# A helical minibinder against N-(5'-phosphoribosyl)anthranilate isomerase

Let's begin with the surface we are covering: a patch of helices and loops on N-(5'-phosphoribosyl)anthranilate isomerase from Bacillota, where polar side chains mingle with hydrophobic ones. A 63-residue minibinder lays two helices across it. Every structure and binding outcome you will meet here is computed, not measured.

Here is the target: MNTRVKFCGLMNQEDVNLCVKAGVHMIGFVVEYPIPVPWNLTTDEARELIKQVPPFVSTCVVTGGSVEKVLDIVNKTVPNVVQLHYKEKLEDITEIVGQLQSKGIKTIKALRIDGNGNCDFEIKDPVEATRELCKTSISAILVDSYTESMPGGTGVMVNLSAFQTIQKESSLPVILAGGLNPTNIVSLIRGVHPFAVDVLTGVEERPGRKDPQKISLFMGSCQLV

And here is our starting binder: SAARMKELNLRERILVEELRIQRRMLALHKRKGDDKSYNIVHSDYKEAQRQLAAVRAEKRRLQ

Predicted complex (target, then binder):
């Protein structure tokens, strides 16, 4: 049984090629994120990398902000998926998804969860937030640890009980992010049974550069599940 | 609180399994002479031990 894997924060062709060769399912590119982060790309940089990703590997742009900004980024980068990873309101999420459906672009909404299980979202309760998100036309929910500094980049383990609660309540696939690495991934998959896993810093040698050994170990570990 | 204790119990269970898997990975990479993978796992093993101790200490404080 193969665990579905996303590697995020790709910034150069060498690391994209590394992840593709390792058998990744989805590659994430952080584009014009609202606060300073090491992985941030311009739309031109992201577009050039996305063009080189072969079929059978999905491309994902990770960003956040206003409806106009997000749609502009998607139009310029032309990914398979956009991941909304900031403080988007439900109204804006609905508008974004409504405009992207005709283009065949799917939307993931990240719910960022603090240590107490509360969402960094206009709805703080994870059950209520999940119910409202499932009423929109998004395609998946991603659960990540809460930080104000970067998407998925803290190394801090997500509140696992909140993950389980969101997964139980959700009619959509739920993706596990936050604090994942090659050596903890097997026990986490076995413990909470996510639809997919998303890893950024846990497979890097330094911010913005993937570690080939960690990529290999992560994929190998996921095959043990 | 009950919610916090539920999270700590889950973390403890997952960390115990993580350490068990990491011990097997250490033995494997040592046998293969794969020093790079061994060092990656060993660093994470020490951190997981620290995390488990912290979880257990917090559970004791809440009981």
């Amino acid at each position: 049984m193969n665990t579905r894997v996303k590697f995020c924060g790709l910034m150069n062709q060498e690391d994209v090629n590394l992840c593709v060769k390792a058998g990744v399912h989805m590659i994430g590119f952080v584009v014009e994120y609202p606060i300073p982060v090491p992985w941030n790309l311009t739309t031109d940089e992201a577009r050039e990398l996305i063009k080189q990703v072969p079929p059978f590997v999905s491309t994902c742009v990770v960003t956040g902000g206003s409806v106009e900004k997000v749609l502009d980024i998607v139009n310029k980068t032309v990914p398979n998926v956009v991941q909304l990873h900031y403080k988007e309101k439900l109204e804006d999420i609905t508008e974004i998804v409504g405009q992207l459906q005709s283009k065949g672009i799917k939307t993931i909404k990240a719910l960022r969860i603090d240590g107490n299980g509360n969402c960094d979202f206009e709805i703080k309760d994870p059950v209520e937030a999940t119910r409202e998100l499932c009423k929109t036309s998004i395609s998946a929910i991603l659960v990540d640890s809460y930080t104000e500094s970067m998407p998925g980049g803290t190394g801090v383990m997500v509140n696992l009980s909140a993950f389980q609660t969101i997964q139980k309540e959700s009619s959509l696939p739920v993706i596990l992010a936050g604090g994942l690495n090659p050596t903890n991934i097997v026990s986490l998959i076995r413990g909470v049974h996510p639809f997919a896993v998303d890893v950024l810093t846990g497979v890097e040698e330094r911010p913005g550069r993937k570690d080939p050994q960690k990529i290999s170990l992560f994929m190998g570990s996921c095959q043990l599940v | 609180s009950a919610a916090r204790m539920k999270e700590l119990n889950l973390r403890e269970r997952i960390l115990v399994e993580e350490l068990r898997i990491q011990r097997r990975m250490l033995a494997l990479h040592k046998r293969k002479g794969d020093d790079k993978s061994y060092n990656i796992v060993h660093s994470d093993y020490k951190e997981a031990q620290r995390q488990l101790a912290a979880v257990r200490a917090e559970k004791r404080r809440l009981q």

Mutations are always in the binder, and each variant is built from and compared with the best so far, the working design.

1. We start with I14L, in helix 1, where isoleucine rests against target S187, L188 and G191. By the model's reckoning, this variant is a far weaker binder than the working design. Leucine only grazes those residues and target L160, so isoleucine's branching probably fits this spot better. We keep I14.

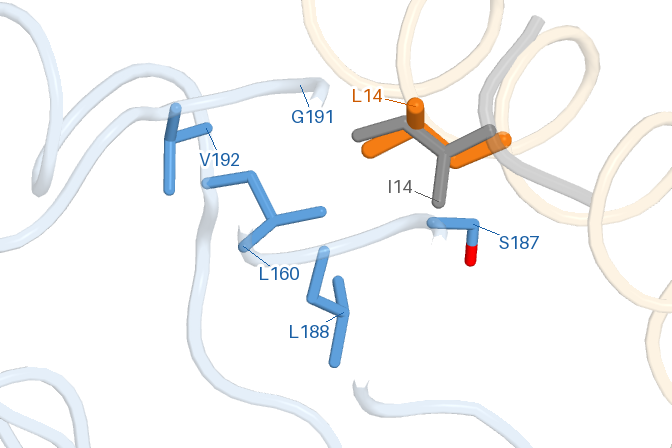
I14L beside target L160, S187, L188 and G191, with the old side chain gray, the new one orange and target residues blue. Throughout, dashed lines are the polar contacts of just the one model drawn; the text counts only contacts that most of the models share.

2. Next is E17Y+V41L. E17 lies against target S187 and forms a salt bridge with target R190, while V41, in helix 2, touches target T183. The short version: likely much worse binding. The model cannot place this variant reliably, so contacts offer no explanation, and we drop the pair.

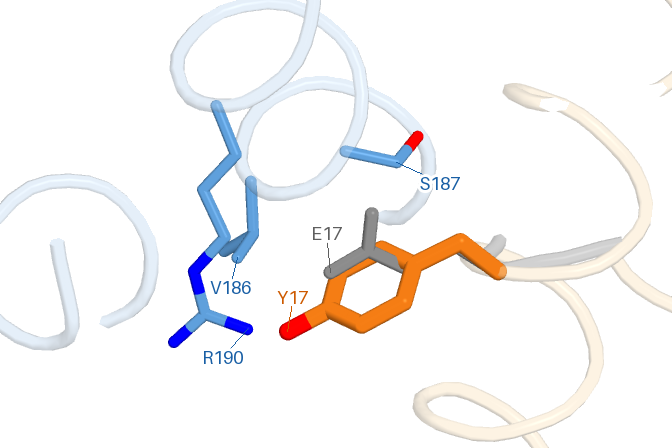
E17Y, laid onto the earlier design's pose, near target V186, S187 and R190.

3. In E17D+Q22E, we shorten that same glutamate and put a charge on helix 1 where Q22 hydrogen-bonds to target T183. Think of this as a large predicted downgrade to binding. Both new residues retain the old contacts, which leaves the loss unexplained. The working design stands.

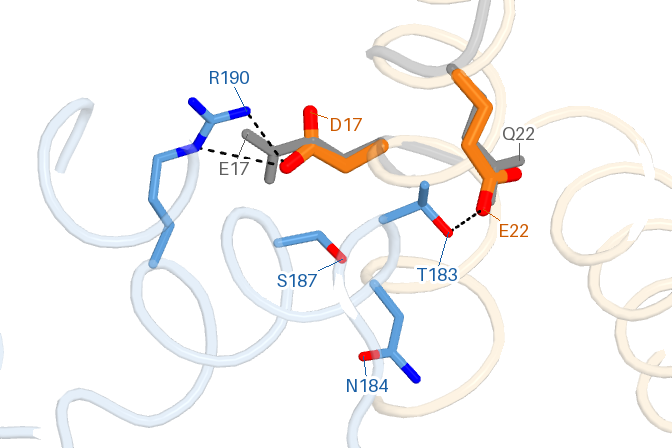
E17D+Q22E with target T183, N184, S187 and R190.

4. Now take K6A, early in helix 1, where lysine just brushes target S161. The model reckons this a weaker binder than the working design. Alanine brushes the same serine, so the cause may lie outside direct contact. We keep the lysine.

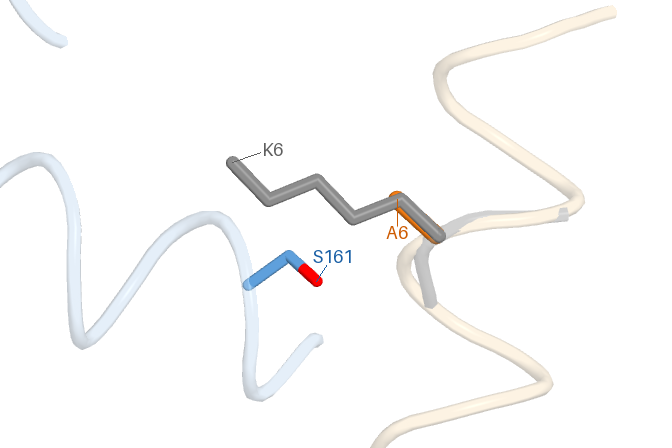
K6A beside target S161.

5. K6L puts a larger hydrophobic group in place of that lysine by target S161. In short: likely worse binding, and we leave it behind. The contact is just as faint as before; perhaps this peripheral position prefers a polar side chain.

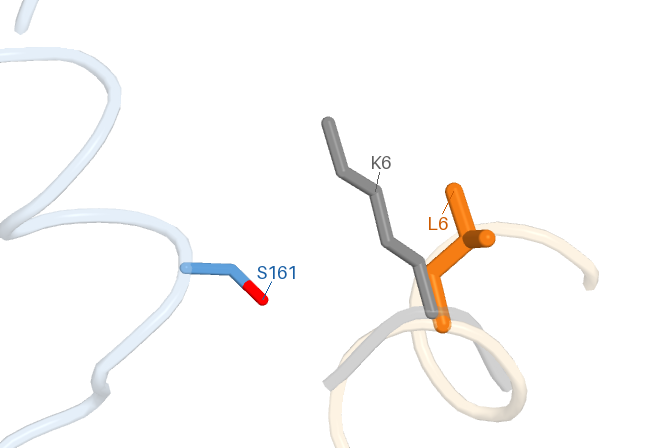
K6L beside target S161.

6. R11Q+H29F changes two lightly engaged helix 1 residues: R11 skims target M157 and L160, and H29 skims target L217. Think of it as an expected upgrade to binding. Q11 hydrogen-bonds to the backbone of target M157, and F29 settles against target L217, although binder S37 loses its contact there. A neutral amide suits exposed backbone and a phenyl ring suits leucine, so either mutation could be responsible. Both go forward.

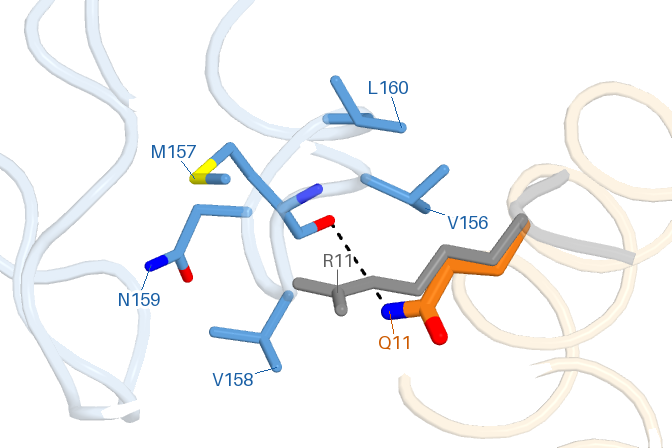
R11Q beside the target stretch from V156 to L160.

7. F29Y+S37E adds a hydroxyl to the ring against target L217 and replaces the helix 2 serine that hydrogen-bonds to target Q213. By the model's reckoning, this is a far weaker binder than the working design. No dependable pose emerges. Added polarity near a leucine may be unwelcome, but we cannot separate the mutations, and we take neither.

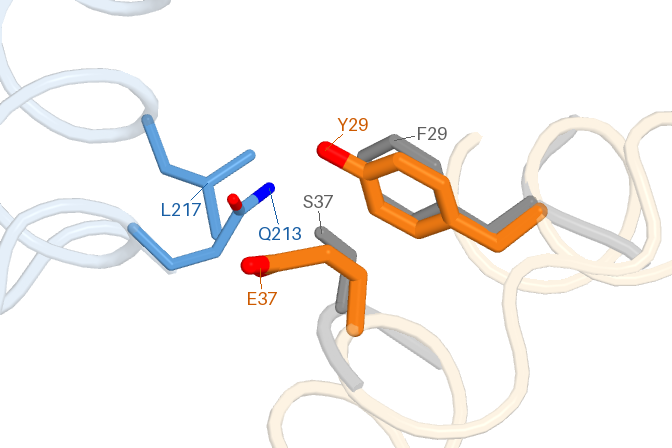
F29Y+S37E, laid onto the earlier design's pose, near target Q213 and L217.

8. With K6T, we return to the lysine that grazes target S161. The short version: likely no change in binding. Threonine touches just as lightly. Set beside alanine and leucine, it hints that polarity matters more here than positive charge. K6 stays.

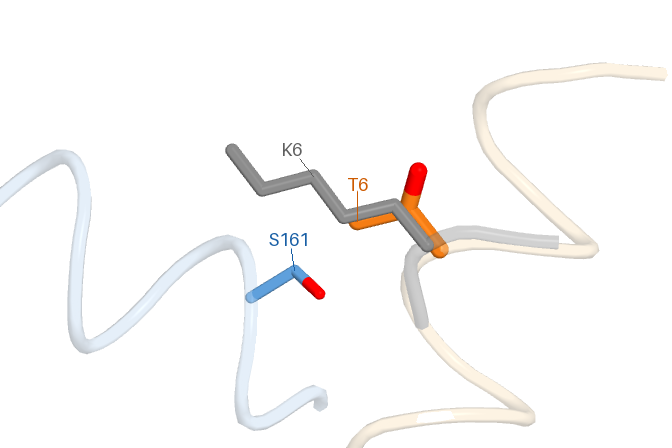
K6T beside target S161.

9. D44L replaces a helix 2 aspartate that touches and hydrogen-bonds to target T183. Think of D44L as a predicted upgrade to binding. Leucine lies against target N181 and T183, plausibly covering this loop without the cost of burying a charge. Elsewhere, binder E18 gains a hydrogen bond to target T183, and the backbone of binder I14 gains one to target S187. Binder I21 loses touch with that serine, and binder R20 moves away from the like-charged target R190. We carry L44 forward.

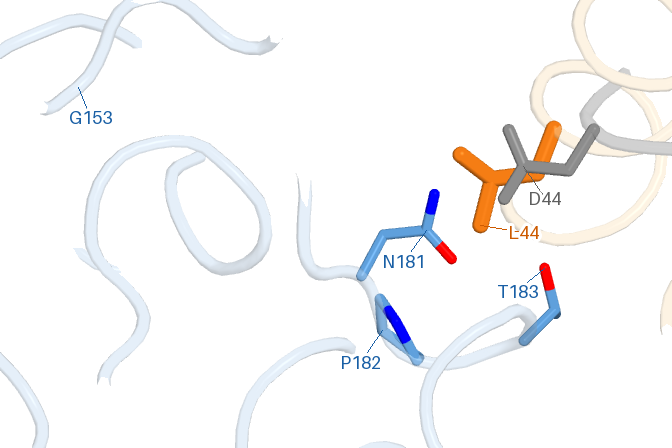
D44L with target N181, P182 and T183.

10. Consider Q22E+Q51R. Q22 hydrogen-bonds to target T183, and Q51, in helix 2, only just reaches target M157. The model rates this about as good a binder as the working design. E22 keeps its bond and R51 bonds to the backbone of target G155, but binder E18 loses its bond to target T183. Gain and loss may cancel, and we adopt neither mutation.

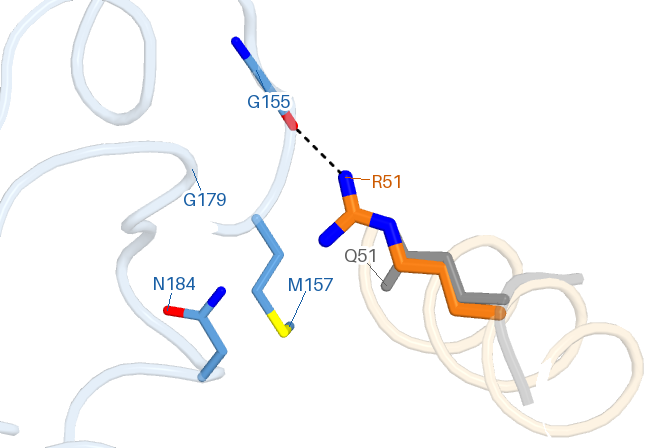
Q51R with target G155, M157, G179 and N184.

11. E17D+Q22A shortens the salt-bridge partner of target R190 and removes the amide bonded to target T183. The short version: likely better binding. D17 gives up the salt bridge but hydrogen-bonds to target S187, while A22 still touches target T183. The backbone bond to target S187 passes from binder I14 to E18, and binder L44 reaches target P182. Smaller side chains may let the helices seat more closely. Remember that E17D also appeared in variant 3, so context seems to matter. The pair joins the working design.

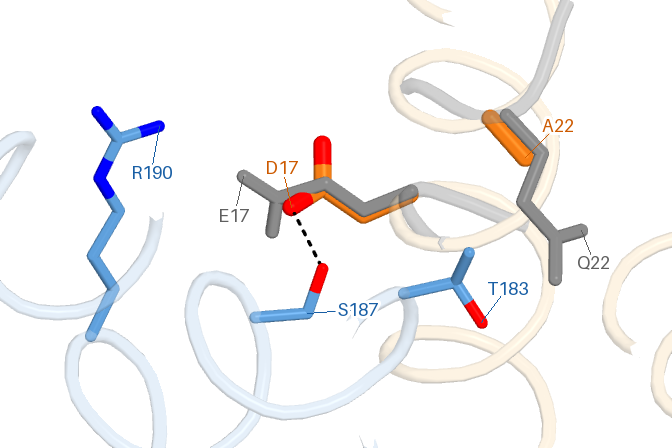
E17D+Q22A with target T183, S187 and R190.

12. Now for E18N+A22Y. E18, in helix 1, hydrogen-bonds to target T183 and the backbone of target N184, and A22 sits against target T183. Think of this as a steep computed downgrade to binding. The pose is too uncertain to read. Asparagine may be too short for those bonds, or tyrosine too bulky for the space. We discard both.

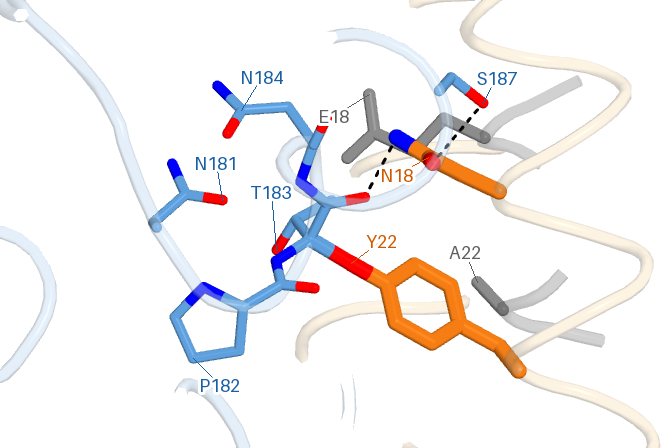
E18N+A22Y with target N181, P182, T183, N184 and S187.

13. S37A+L44F alters helix 2, where S37 hydrogen-bonds to target Q213 and again touches target L217, and L44 covers target N181, P182 and T183. By the model's reckoning, it binds about as well as the working design. A37 loses the bond, while F44 covers the same loop and extends to target K214. These effects may offset each other. We stay with S37 and L44.

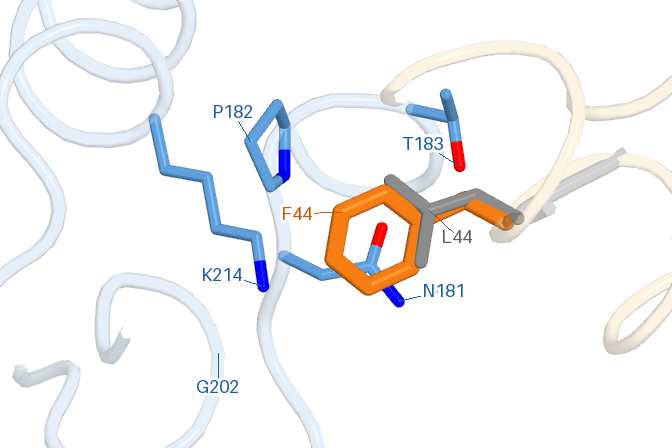
L44F with target N181, P182, T183 and K214.

14. E18L+V41H replaces the glutamate bonded to target T183 and N184, along with the valine against target T183. In short: likely far worse binding, so neither is kept. There is no trustworthy pose to inspect. Leucine cannot make glutamate's side-chain hydrogen bonds, and histidine may crowd the threonine; either could account for the loss.

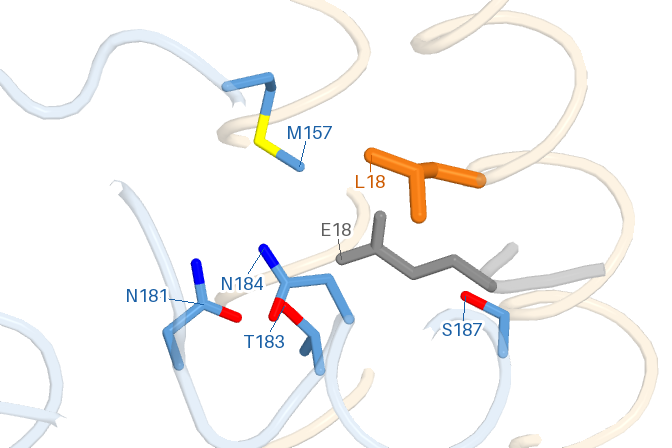
E18L with target M157, N181, T183, N184 and S187.

15. In E7T+D17F, both sites are on helix 1. E7 touches target N159 and hydrogen-bonds to the backbone of target L160 and S161, as well as that serine's side chain; D17 bonds to target S187. Think of this as a large predicted downgrade to binding. T7 scarcely reaches target N159 and S161. F17 leans on target S187 and R190 without a hydrogen bond, and binder E18 loses its backbone bond to target S187. The lost polar contacts are the probable cause, though we cannot apportion the blame. We set the pair aside.

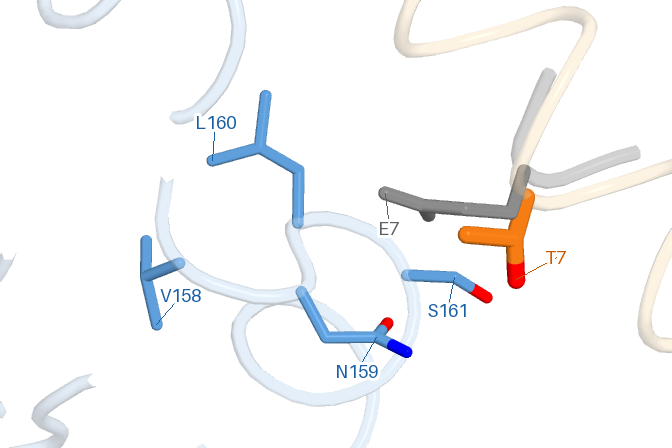
E7T with target V158, N159, L160 and S161.

Our best design, then, is variant 11, carrying R11Q+E17D+Q22A+H29F+D44L. It is predicted to bind far better than the start, and its interface is modelled with confidence.

Here is its sequence: SAARMKELNLQERILVDELRIARRMLALFKRKGDDKSYNIVHSLYKEAQRQLAAVRAEKRRLQ

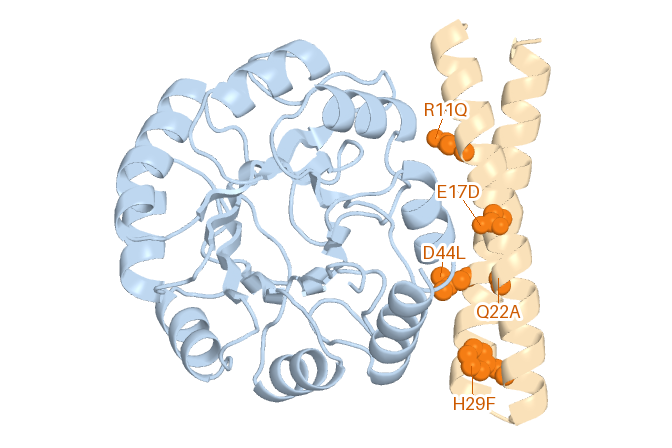
The final complex, with the target pale blue, the binder pale orange and side chains that differ from the start as orange spheres.

So what does this target want? On helix 1, the predictions favor long hydrogen-bond acceptors at E7, facing target L160 and S161, and at E18, facing target T183 and N184, although both were changed only in pairs. Between them they favor isoleucine at 14, against target L160, S187 and L188. They also favor two combinations: a short acid at 17 by target S187 with a small residue at 22, and a neutral amide at 11 by target M157 with a phenyl ring at 29 on target L217.

On helix 2, they favor a hydrophobic residue at 44 over target N181 to T183, with V41 retained beside that threonine and S37 and I40 by target Q213 and L217. They argue against leucine at 14, alanine or leucine at 6, and paired changes that strip the glutamate from 7 or 18 or put aromatic bulk at 17 or 22.